Reshaping a minibinder against an Anaerostipes HD domain protein

A tryptophan, set beside a tyrosine in a loop, is the most distinctive residue of this site on the target, an HD domain protein from Anaerostipes. The rest of the site is a mix of helices and loops bearing charged, polar and hydrophobic side chains.

The target sequence is: MKRLLYITNHPEYQNAYRQIQDAEKERAFCLHDTGHFLAVSRIAYILVLEERLGVKKDVIYAAGFLHDIGRGKQYAEGIPHEEAGIRVATDILSESPYTTEERNTILLLLRSHRRPDSDKLSCLFGRADKLSRDCCNCKAREECYWPEEKKNNIYRY

The starting binder, a helical miniprotein of 67 residues, is: SPFSFLTERERRELAADPEVRELLRFIARRPRMLRQLERAERAARRRGFSEEERIEALADLIFSLHN

Co-folded model of the target and the binder:
Amino acid sequence: MKRLLYITNHPEYQNAYRQIQDAEKERAFCLHDTGHFLAVSRIAYILVLEERLGVKKDVIYAAGFLHDIGRGKQYAEGIPHEEAGIRVATDILSESPYTTEERNTILLLLRSHRRPDSDKLSCLFGRADKLSRDCCNCKAREECYWPEEKKNNIYRY
Amino acid sequence: SPFSFLTERERRELAADPEVRELLRFIARRPRMLRQLERAERAARRRGFSEEERIEALADLIFSLHN
């Protein structure tokens, strides 16, 4: 996926990503790293294929890699992570090989994925984000706030 | 109180939501998360956030620290 490489090689992506890793050094669970971004991307694209929504793979993966990119600024500056992430993603996408429509789709997914009244694609992406958690092997399972029914107790994707 | 860095209104309004209140109990036993929450509150003040904007941003961070 050459268009995804544009994002991951972008200096602003690398800087924002490093800021997350620095802030999460001692985080015990649900890390916001490439493993998480890949899991969300893969699950979201499987769901896109199952629902036959016709969205390109590297558009979904762009959203997966960018959806939490604002967490470093959230930790450092107190800005809601969604707002911070949209700012970083807009800058990265502004000169990217993605079309205007594709950029708008990616930004919509970042803006709307946690909203219950969102369009079908955004709801599917938010579901993929929740499904990406490996609760079965989580080291912090006993300390986790999530009620048992909210945890991913089996692998669905 | 481990949340002495929060204003009285911030504490009251965050604790009004039972889910946020449970997350605050989780955070209270974790010094790293307390420091992150404190830094965010101070940064929002420096940026000139209204009290309502700070409360919204803190709630988002509280869910993010656990999640």
């Amino acid at each position: 996926m050459k268009r995804l490489l544009y994002i991951t090689n972008h200096p602003e992506y690398q800087n924002a990503y490093r800021q997350i890793q620095d802030a999460e050094k001692e985080r015990a669970f649900c890390l916001h790293d490439t493993g998480h971004f890949l899991a969300v991307s893969r699950i979201a694209y499987i769901l896109v294929l199952e629902e036959r929504l016709g969205v390109k793979k590297d558009v979904i993966y762009a959203a997966g890699f960018l959806h939490d990119i604002g967490r470093g600024k959230q930790y450092a500056e107190g800005i809601p992570h969604e707002e911070a992430g949209i700012r970083v993603a807009t800058d990265i996408l502004s000169e990217s090989p993605y079309t205007t429509e594709e950029r708008n789709t990616i930004l919509l997914l970042l803006r709307s994925h946690r909203r219950p009244d969102s369009d079908k694609l955004s709801c599917l992406f938010g579901r993929a984000d929740k499904l990406s958690r490996d609760c079965c092997n989580c080291k912090a399972r006993e300390e986790c706030y999530w009620p048992e029914e909210k945890k991913n107790n089996i692998y669905r994707y | 109180s481990p949340f002495s860095f929060l204003t009285e209104r911030e504490r009251r309004e965050l604790a009004a939501d039972p889910e946020v209140r449970e997350l605050l109990r989780f955070i209270a036993r974790r010094p790293r998360m307390l420091r992150q929450l404190e830094r965010a509150e101070r940064a929002a003040r420096r940026r000139g956030f209204s009290e309502e904007e700070r409360i919204e941003a803190l709630a988002d961070l509280i869910f993010s620290l656990h999640n």

Every structure and binding effect here is predicted by computer, and none is measured. Each variant is made from the best design so far, called the template, and judged against it. Replacements are always in the binder.

We begin with leucine 23 to tryptophan, in helix 2. The starting design cannot be placed reliably on the target, so Leu23 has no assignable partners. The bottom line on this replacement is poorer predicted binding. The variant cannot be placed either, which leaves no contacts to explain the cost of the large indole ring.

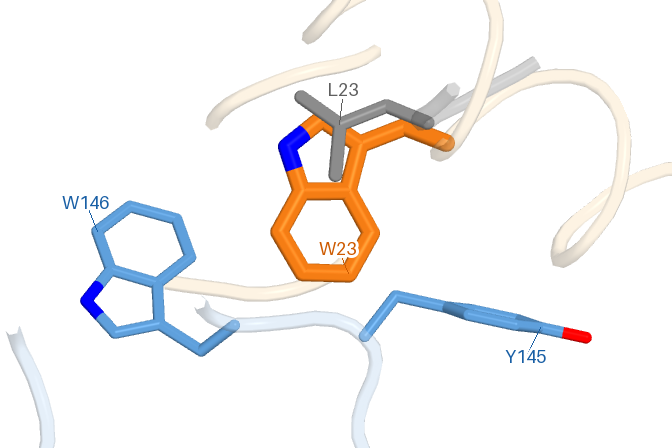
Leucine 23 to tryptophan, with the old side chain in gray, the new one in orange, and target residues Tyr145 and Trp146 in blue. Here and below, any dashes link polar atoms that lie close in one sampled model; some don't hold up in repeat predictions, and the text doesn't count them.

Arginine 47 to serine removes a long, positive side chain, its partners unknown, from helix 3. When serine is introduced, the modelled complex is about as tight as before. The binder's position stays uncertain, and the template keeps Arg47.

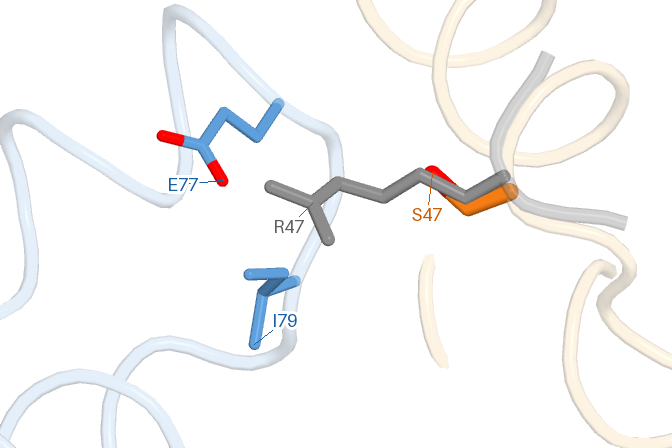
Arginine 47 to serine, with target residues Glu77 and Ile79.

Glutamate 19 to phenylalanine trades an acid in helix 2, also without defined contacts, for an aromatic ring. Compared with the template, this variant is predicted to have reduced affinity. The added hydrophobic surface brings no clear binding mode, and Glu19 stays.

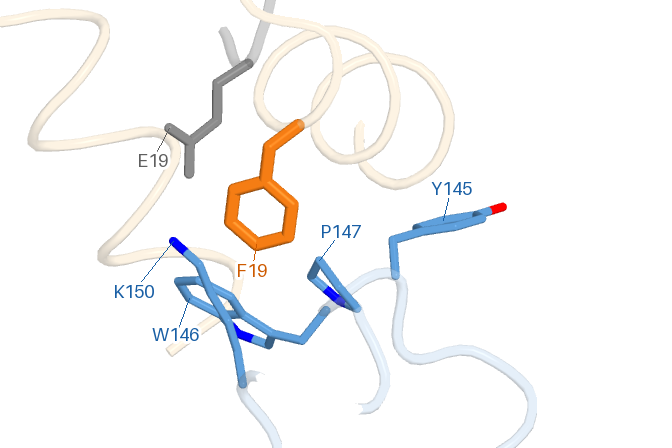
Glutamate 19 to phenylalanine, with target residues Tyr145, Trp146, Pro147 and Lys150.

Serine 64 to phenylalanine puts the same ring in helix 4, in place of a small hydroxyl group whose contacts are unresolved. Predicted binding worsens. There may be too little room for a ring, though without a dependable complex that is a guess.

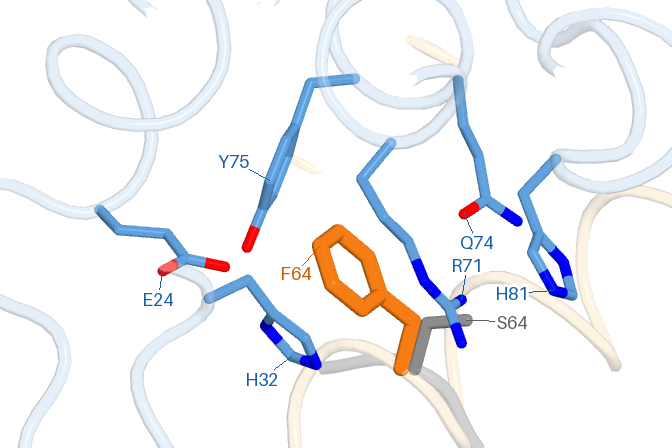
Serine 64 to phenylalanine, with target residues including Arg71, Gln74, Tyr75 and His81.

Leucine 23 to phenylalanine returns to the unplaced helix 2 leucine with a ring smaller than tryptophan's. Introduce it and what you get is a decline in computed binding, again with no settled placement. Both aromatics fare worse than leucine, which suggests a preference for its smaller, aliphatic shape.

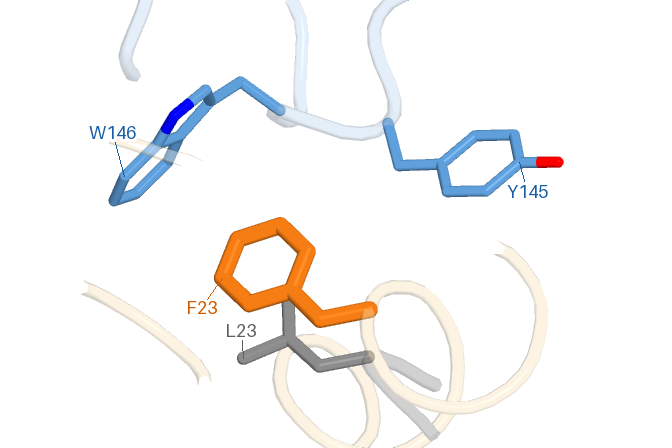
Leucine 23 to phenylalanine, with target residues Tyr145 and Trp146.

Aspartate 60 to glutamate, in helix 4, keeps the negative charge and extends it by one carbon. What Asp60 touches is unknown. The predicted result is poorer binding. The variant finds no definite position, and a longer reach for the acid appears to be no help.

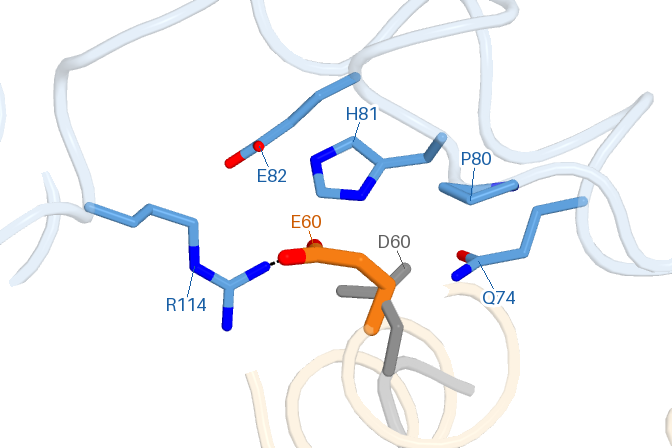
Aspartate 60 to glutamate, with target residues Gln74, Pro80, His81, Glu82 and Arg114.

Aspartate 60 to leucine swaps the same acid for a branched hydrocarbon. When leucine is introduced, the complex is predicted to be weaker, and its geometry remains unclear. Removing the charge is apparently not enough, at least with a bulkier, nonpolar substitute. The starting design is still the template.

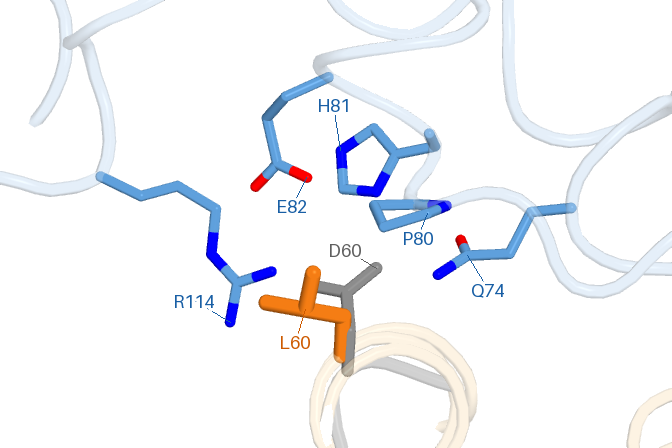
Aspartate 60 to leucine, with target residues Gln74, Pro80, His81, Glu82 and Arg114.

The next variant pairs phenylalanine 26 to histidine, in helix 2, with aspartate 60 to serine. Neither old residue has known partners. The pair, compared with the template, is predicted to enhance affinity, and the binder now takes a definite position. His26 rests against the target's Tyr145, while Ser60 hydrogen bonds to the target's Gln74 and lies against its Pro80.

A need for a small, neutral, polar residue at position 60 would fit the glutamate and leucine results too, and the target's nearby Glu82 may disfavor an acid. But the replacements arrive together, so neither can be given the credit alone. Both enter the template.

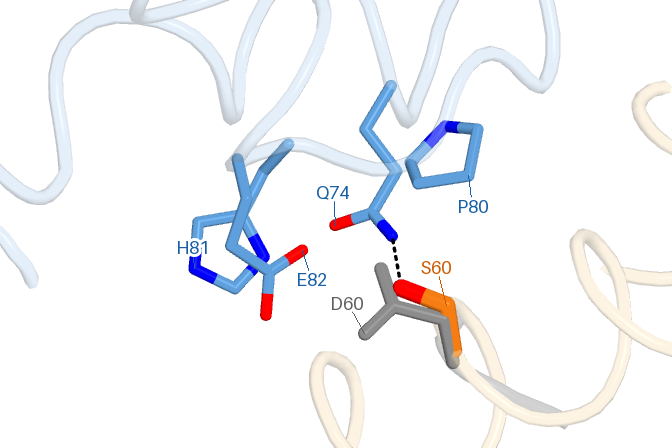
Aspartate 60 to serine, with target residues Gln74, Pro80, His81 and Glu82.

Alanine 40 to leucine enlarges a helix 3 residue that only grazes the target's Gly78. Modelled binding with leucine worsens, and the binder loses its well-defined placement. A likely reading is that helix 3 passes too close to the target here to accommodate so long a side chain. The template is unchanged.

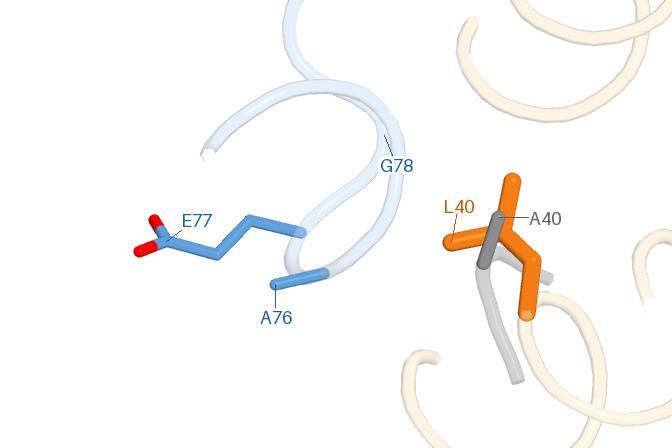
Alanine 40 to leucine, with target residues Ala76, Glu77 and Gly78.

Leucine 58 to alanine trims a helix 4 residue that has no persistent contact with the target. Make this replacement and you get an improvement in predicted binding. Ala58 has no lasting contact either, but the binder's Phe49, in a loop, now settles against the target's Ile79. Less bulk at position 58 may let the helices and that loop adjust, so the benefit is probably indirect. Ala58 is carried forward.

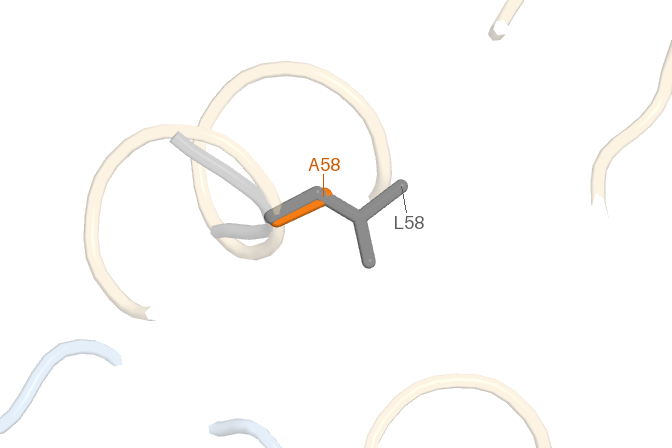
Leucine 58 to alanine, with no target residue near enough to be drawn.

Arginine 47 to phenylalanine alters a residue whose surroundings are now defined. Arg47 lies against the target's Glu77 and forms a salt bridge with it, but also sits near the like charge of the target's Arg87. The bottom line is poorer computed binding. Phe47 still touches Glu77, but the salt bridge is gone, as is a backbone hydrogen bond from the binder's Asn67 to the target's Arg27.

The charge pair seems to be worth more than relief from the repulsion, and Arg47 stays. Serine may have been tolerated earlier because that template had no settled interface to disturb.

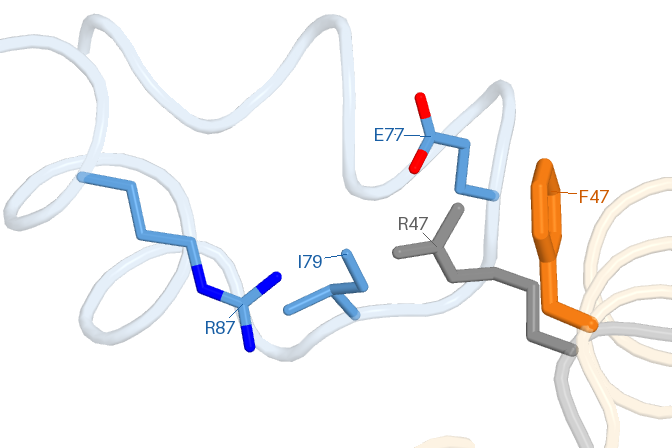
Arginine 47 to phenylalanine, with target residues Glu77, Ile79 and Arg87.

Asparagine 67 to glutamine lengthens the binder's C-terminal residue, whose backbone hydrogen bonds to the target's Arg27 and Arg71. When glutamine is introduced, the predicted strength of the complex is essentially no different. Gln67 keeps those bonds and, on the target, adds a backbone bond to His32, a hydrogen bond to Arg114 and contact with Trp146. Meanwhile the binder's Arg30 loses its bond to the backbone of the target's Glu143. The gains and the loss may cancel, a reason to inspect the whole interface after any replacement. The template keeps Asn67.

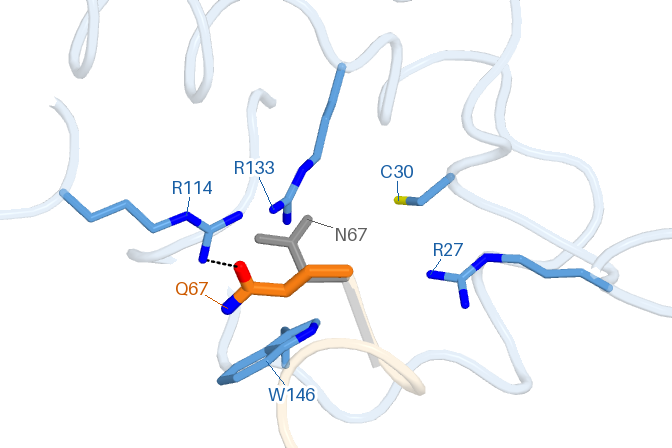
Asparagine 67 to glutamine, with target residues Arg27, Cys30, Arg114, Arg133 and Trp146.

Alanine 40 to threonine adds a hydroxyl and a methyl to a residue that, in this template, lightly brushes the target's Gln74, Tyr75, Glu77 and Gly78. Compared with the template, the variant is predicted to enhance affinity greatly. Thr40 hydrogen bonds to the backbone of the target's Tyr75. The binder's Gln36 also comes to rest on that tyrosine, and its Phe49 on the target's Gly78, although its Ala57 parts from the target's Pro80.

Backbone carbonyls near the end of a helix, where Tyr75 sits, are often free to accept a hydrogen bond. Threonine plausibly supplies one while staying compact, whereas leucine is longer and has no side-chain donor. Thr40 joins the template.

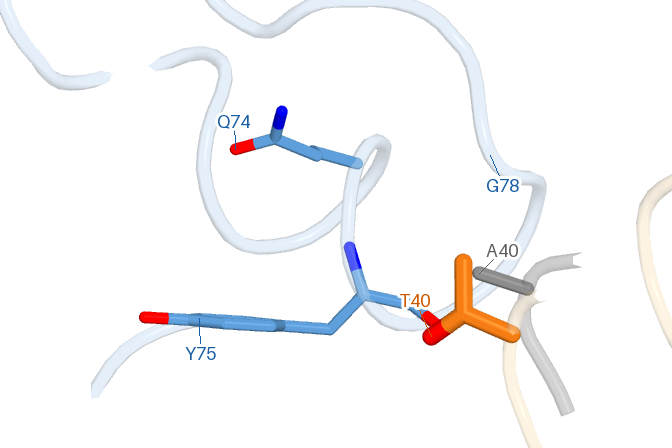
Alanine 40 to threonine, with target residues Gln74, Tyr75 and Gly78.

Arginine 30 to glycine and arginine 32 to valine come together. Arg30, in the loop before helix 3, leans on the target's Glu143 and hydrogen bonds to its backbone, and Arg32, in helix 3, does the same with the target's Glu26. Predicted binding with this pair worsens sharply, and no reliable complex remains. Losing positive side chains beside target acids is a plausible cause, though glycine may also loosen the loop and valine suits helices poorly. The two effects cannot be separated, and both arginines stay.

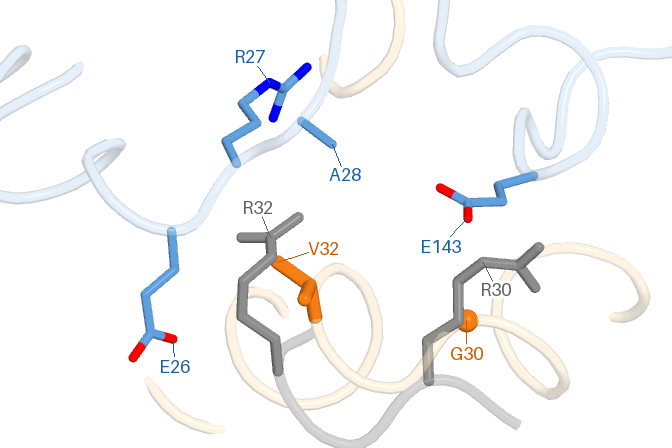
Arginine 30 to glycine and arginine 32 to valine, with target residues Glu26, Arg27, Ala28 and Glu143.

Serine 64 to alanine removes just a hydroxyl. Ser64 uses it to hydrogen bond to the target's Gln74 and His81, while its backbone bonds to the target's Arg27 and Arg71. Introduce alanine and what you get is a decline in expected binding. The backbone bonds survive and the side-chain bonds vanish, pointing to the hydroxyl as the useful part. Phenylalanine, tried earlier, lacks it too. Ser64 is retained.

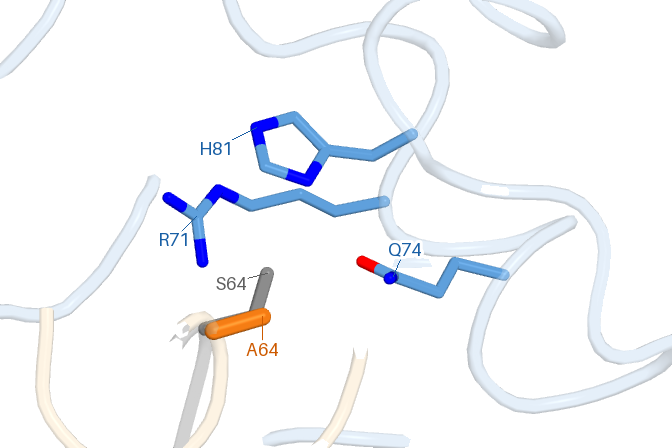
Serine 64 to alanine, with target residues Arg71, Gln74 and His81.

Leucine 65 to valine shortens a helix 4 residue in only glancing contact with the target's Arg27 and Phe29. The prediction comes down to far poorer binding, with the binder no longer reliably placed. Such light contacts do not explain so large a loss. Valine branches right beside the backbone and may disturb the helix or the binder's own packing. Leu65 stays.

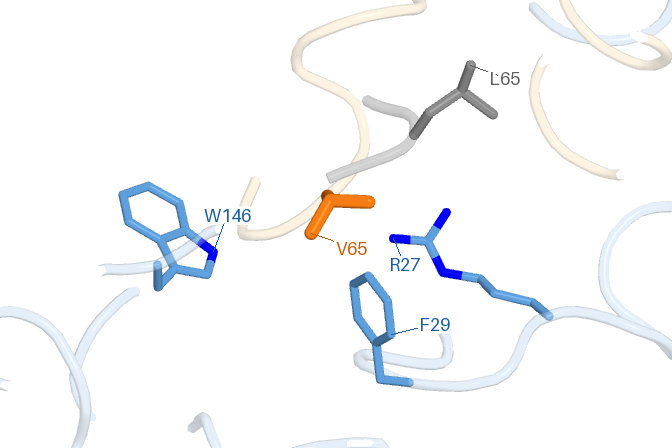
Leucine 65 to valine, laid onto the earlier design's pose, with target residues Arg27, Phe29 and Trp146.

Glutamate 41 to histidine changes a helix 3 residue with no regular partner on the target. When histidine is introduced, the modelled complex is tighter. His41 has no regular partner either, so the contacts leave the gain unexplained. Shedding a negative charge might ease the approach to a site with several glutamates, but that is conjecture. His41 passes into the template.

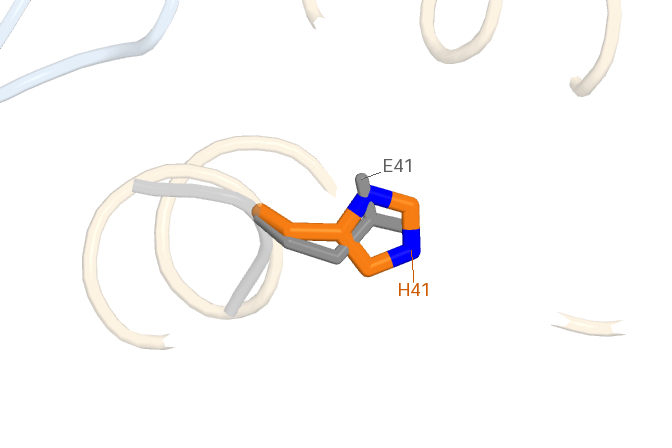
Glutamate 41 to histidine, with no target residue near enough to be drawn.

Phenylalanine 49 to leucine keeps a hydrophobic side chain in the loop between helices 3 and 4, where the ring covers the target's Gly78 and Ile79. Leucine, compared with the template, is predicted to reduce affinity greatly. Leu49 keeps no steady hold on the target, and renewed contact between the binder's Ala57 and the target's Pro80 does not compensate. Glycine leaves its backbone exposed, and a flat ring probably reaches and covers that surface better than leucine can. Phe49 is kept.

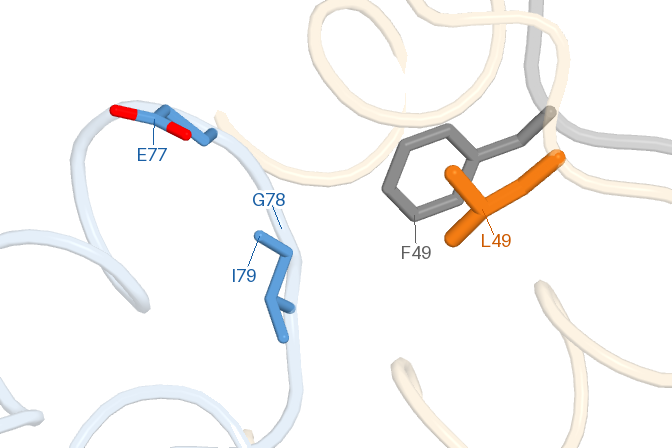
Phenylalanine 49 to leucine, with target residues Glu77, Gly78 and Ile79.

The best design overall therefore carries phenylalanine 26 to histidine, alanine 40 to threonine, glutamate 41 to histidine, leucine 58 to alanine and aspartate 60 to serine. It is predicted to bind far better than the starting design, through a confidently modelled interface.

Its sequence is: SPFSFLTERERRELAADPEVRELLRHIARRPRMLRQLERTHRAARRRGFSEEERIEAAASLIFSLHN

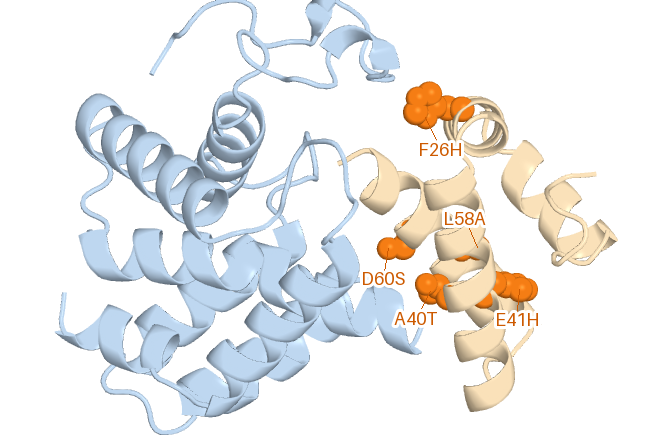
The whole final complex, with the target in pale blue, the binder in pale orange, and the side chains that differ from the start as orange spheres.

Around the target's Gln74, Tyr75 and His81, the predictions favor small hydroxyl-bearing side chains. The binder's Thr40 bonds to the Tyr75 backbone, its Ser64 to Gln74 and His81, and its Ser60 to Gln74, although Ser60 is only ever tested together with His26. Nearby, they favor an aromatic ring at binder position 49, over the target's Gly78 and Ile79, and arginine at position 47, beside the target's Glu77.

Elsewhere, the favored design sets its Leu23, His26 and His66 against the target's Tyr145, and its Arg30 and Arg32 against the target's Glu143 and Glu26 respectively. Its C-terminal residue bonds largely through the backbone, with asparagine and glutamine predicted to serve about equally. Leu65, Ala58 and His41 are preferred in the binder despite little or no direct contact.

The predictions argue against larger rings at binder position 23, phenylalanine at 19 or 47, leucine at 40 or 49, glutamate or leucine at 60, and valine at 65. They also discourage giving up the hydroxyl at 64 or removing the arginines at 30 and 32 together.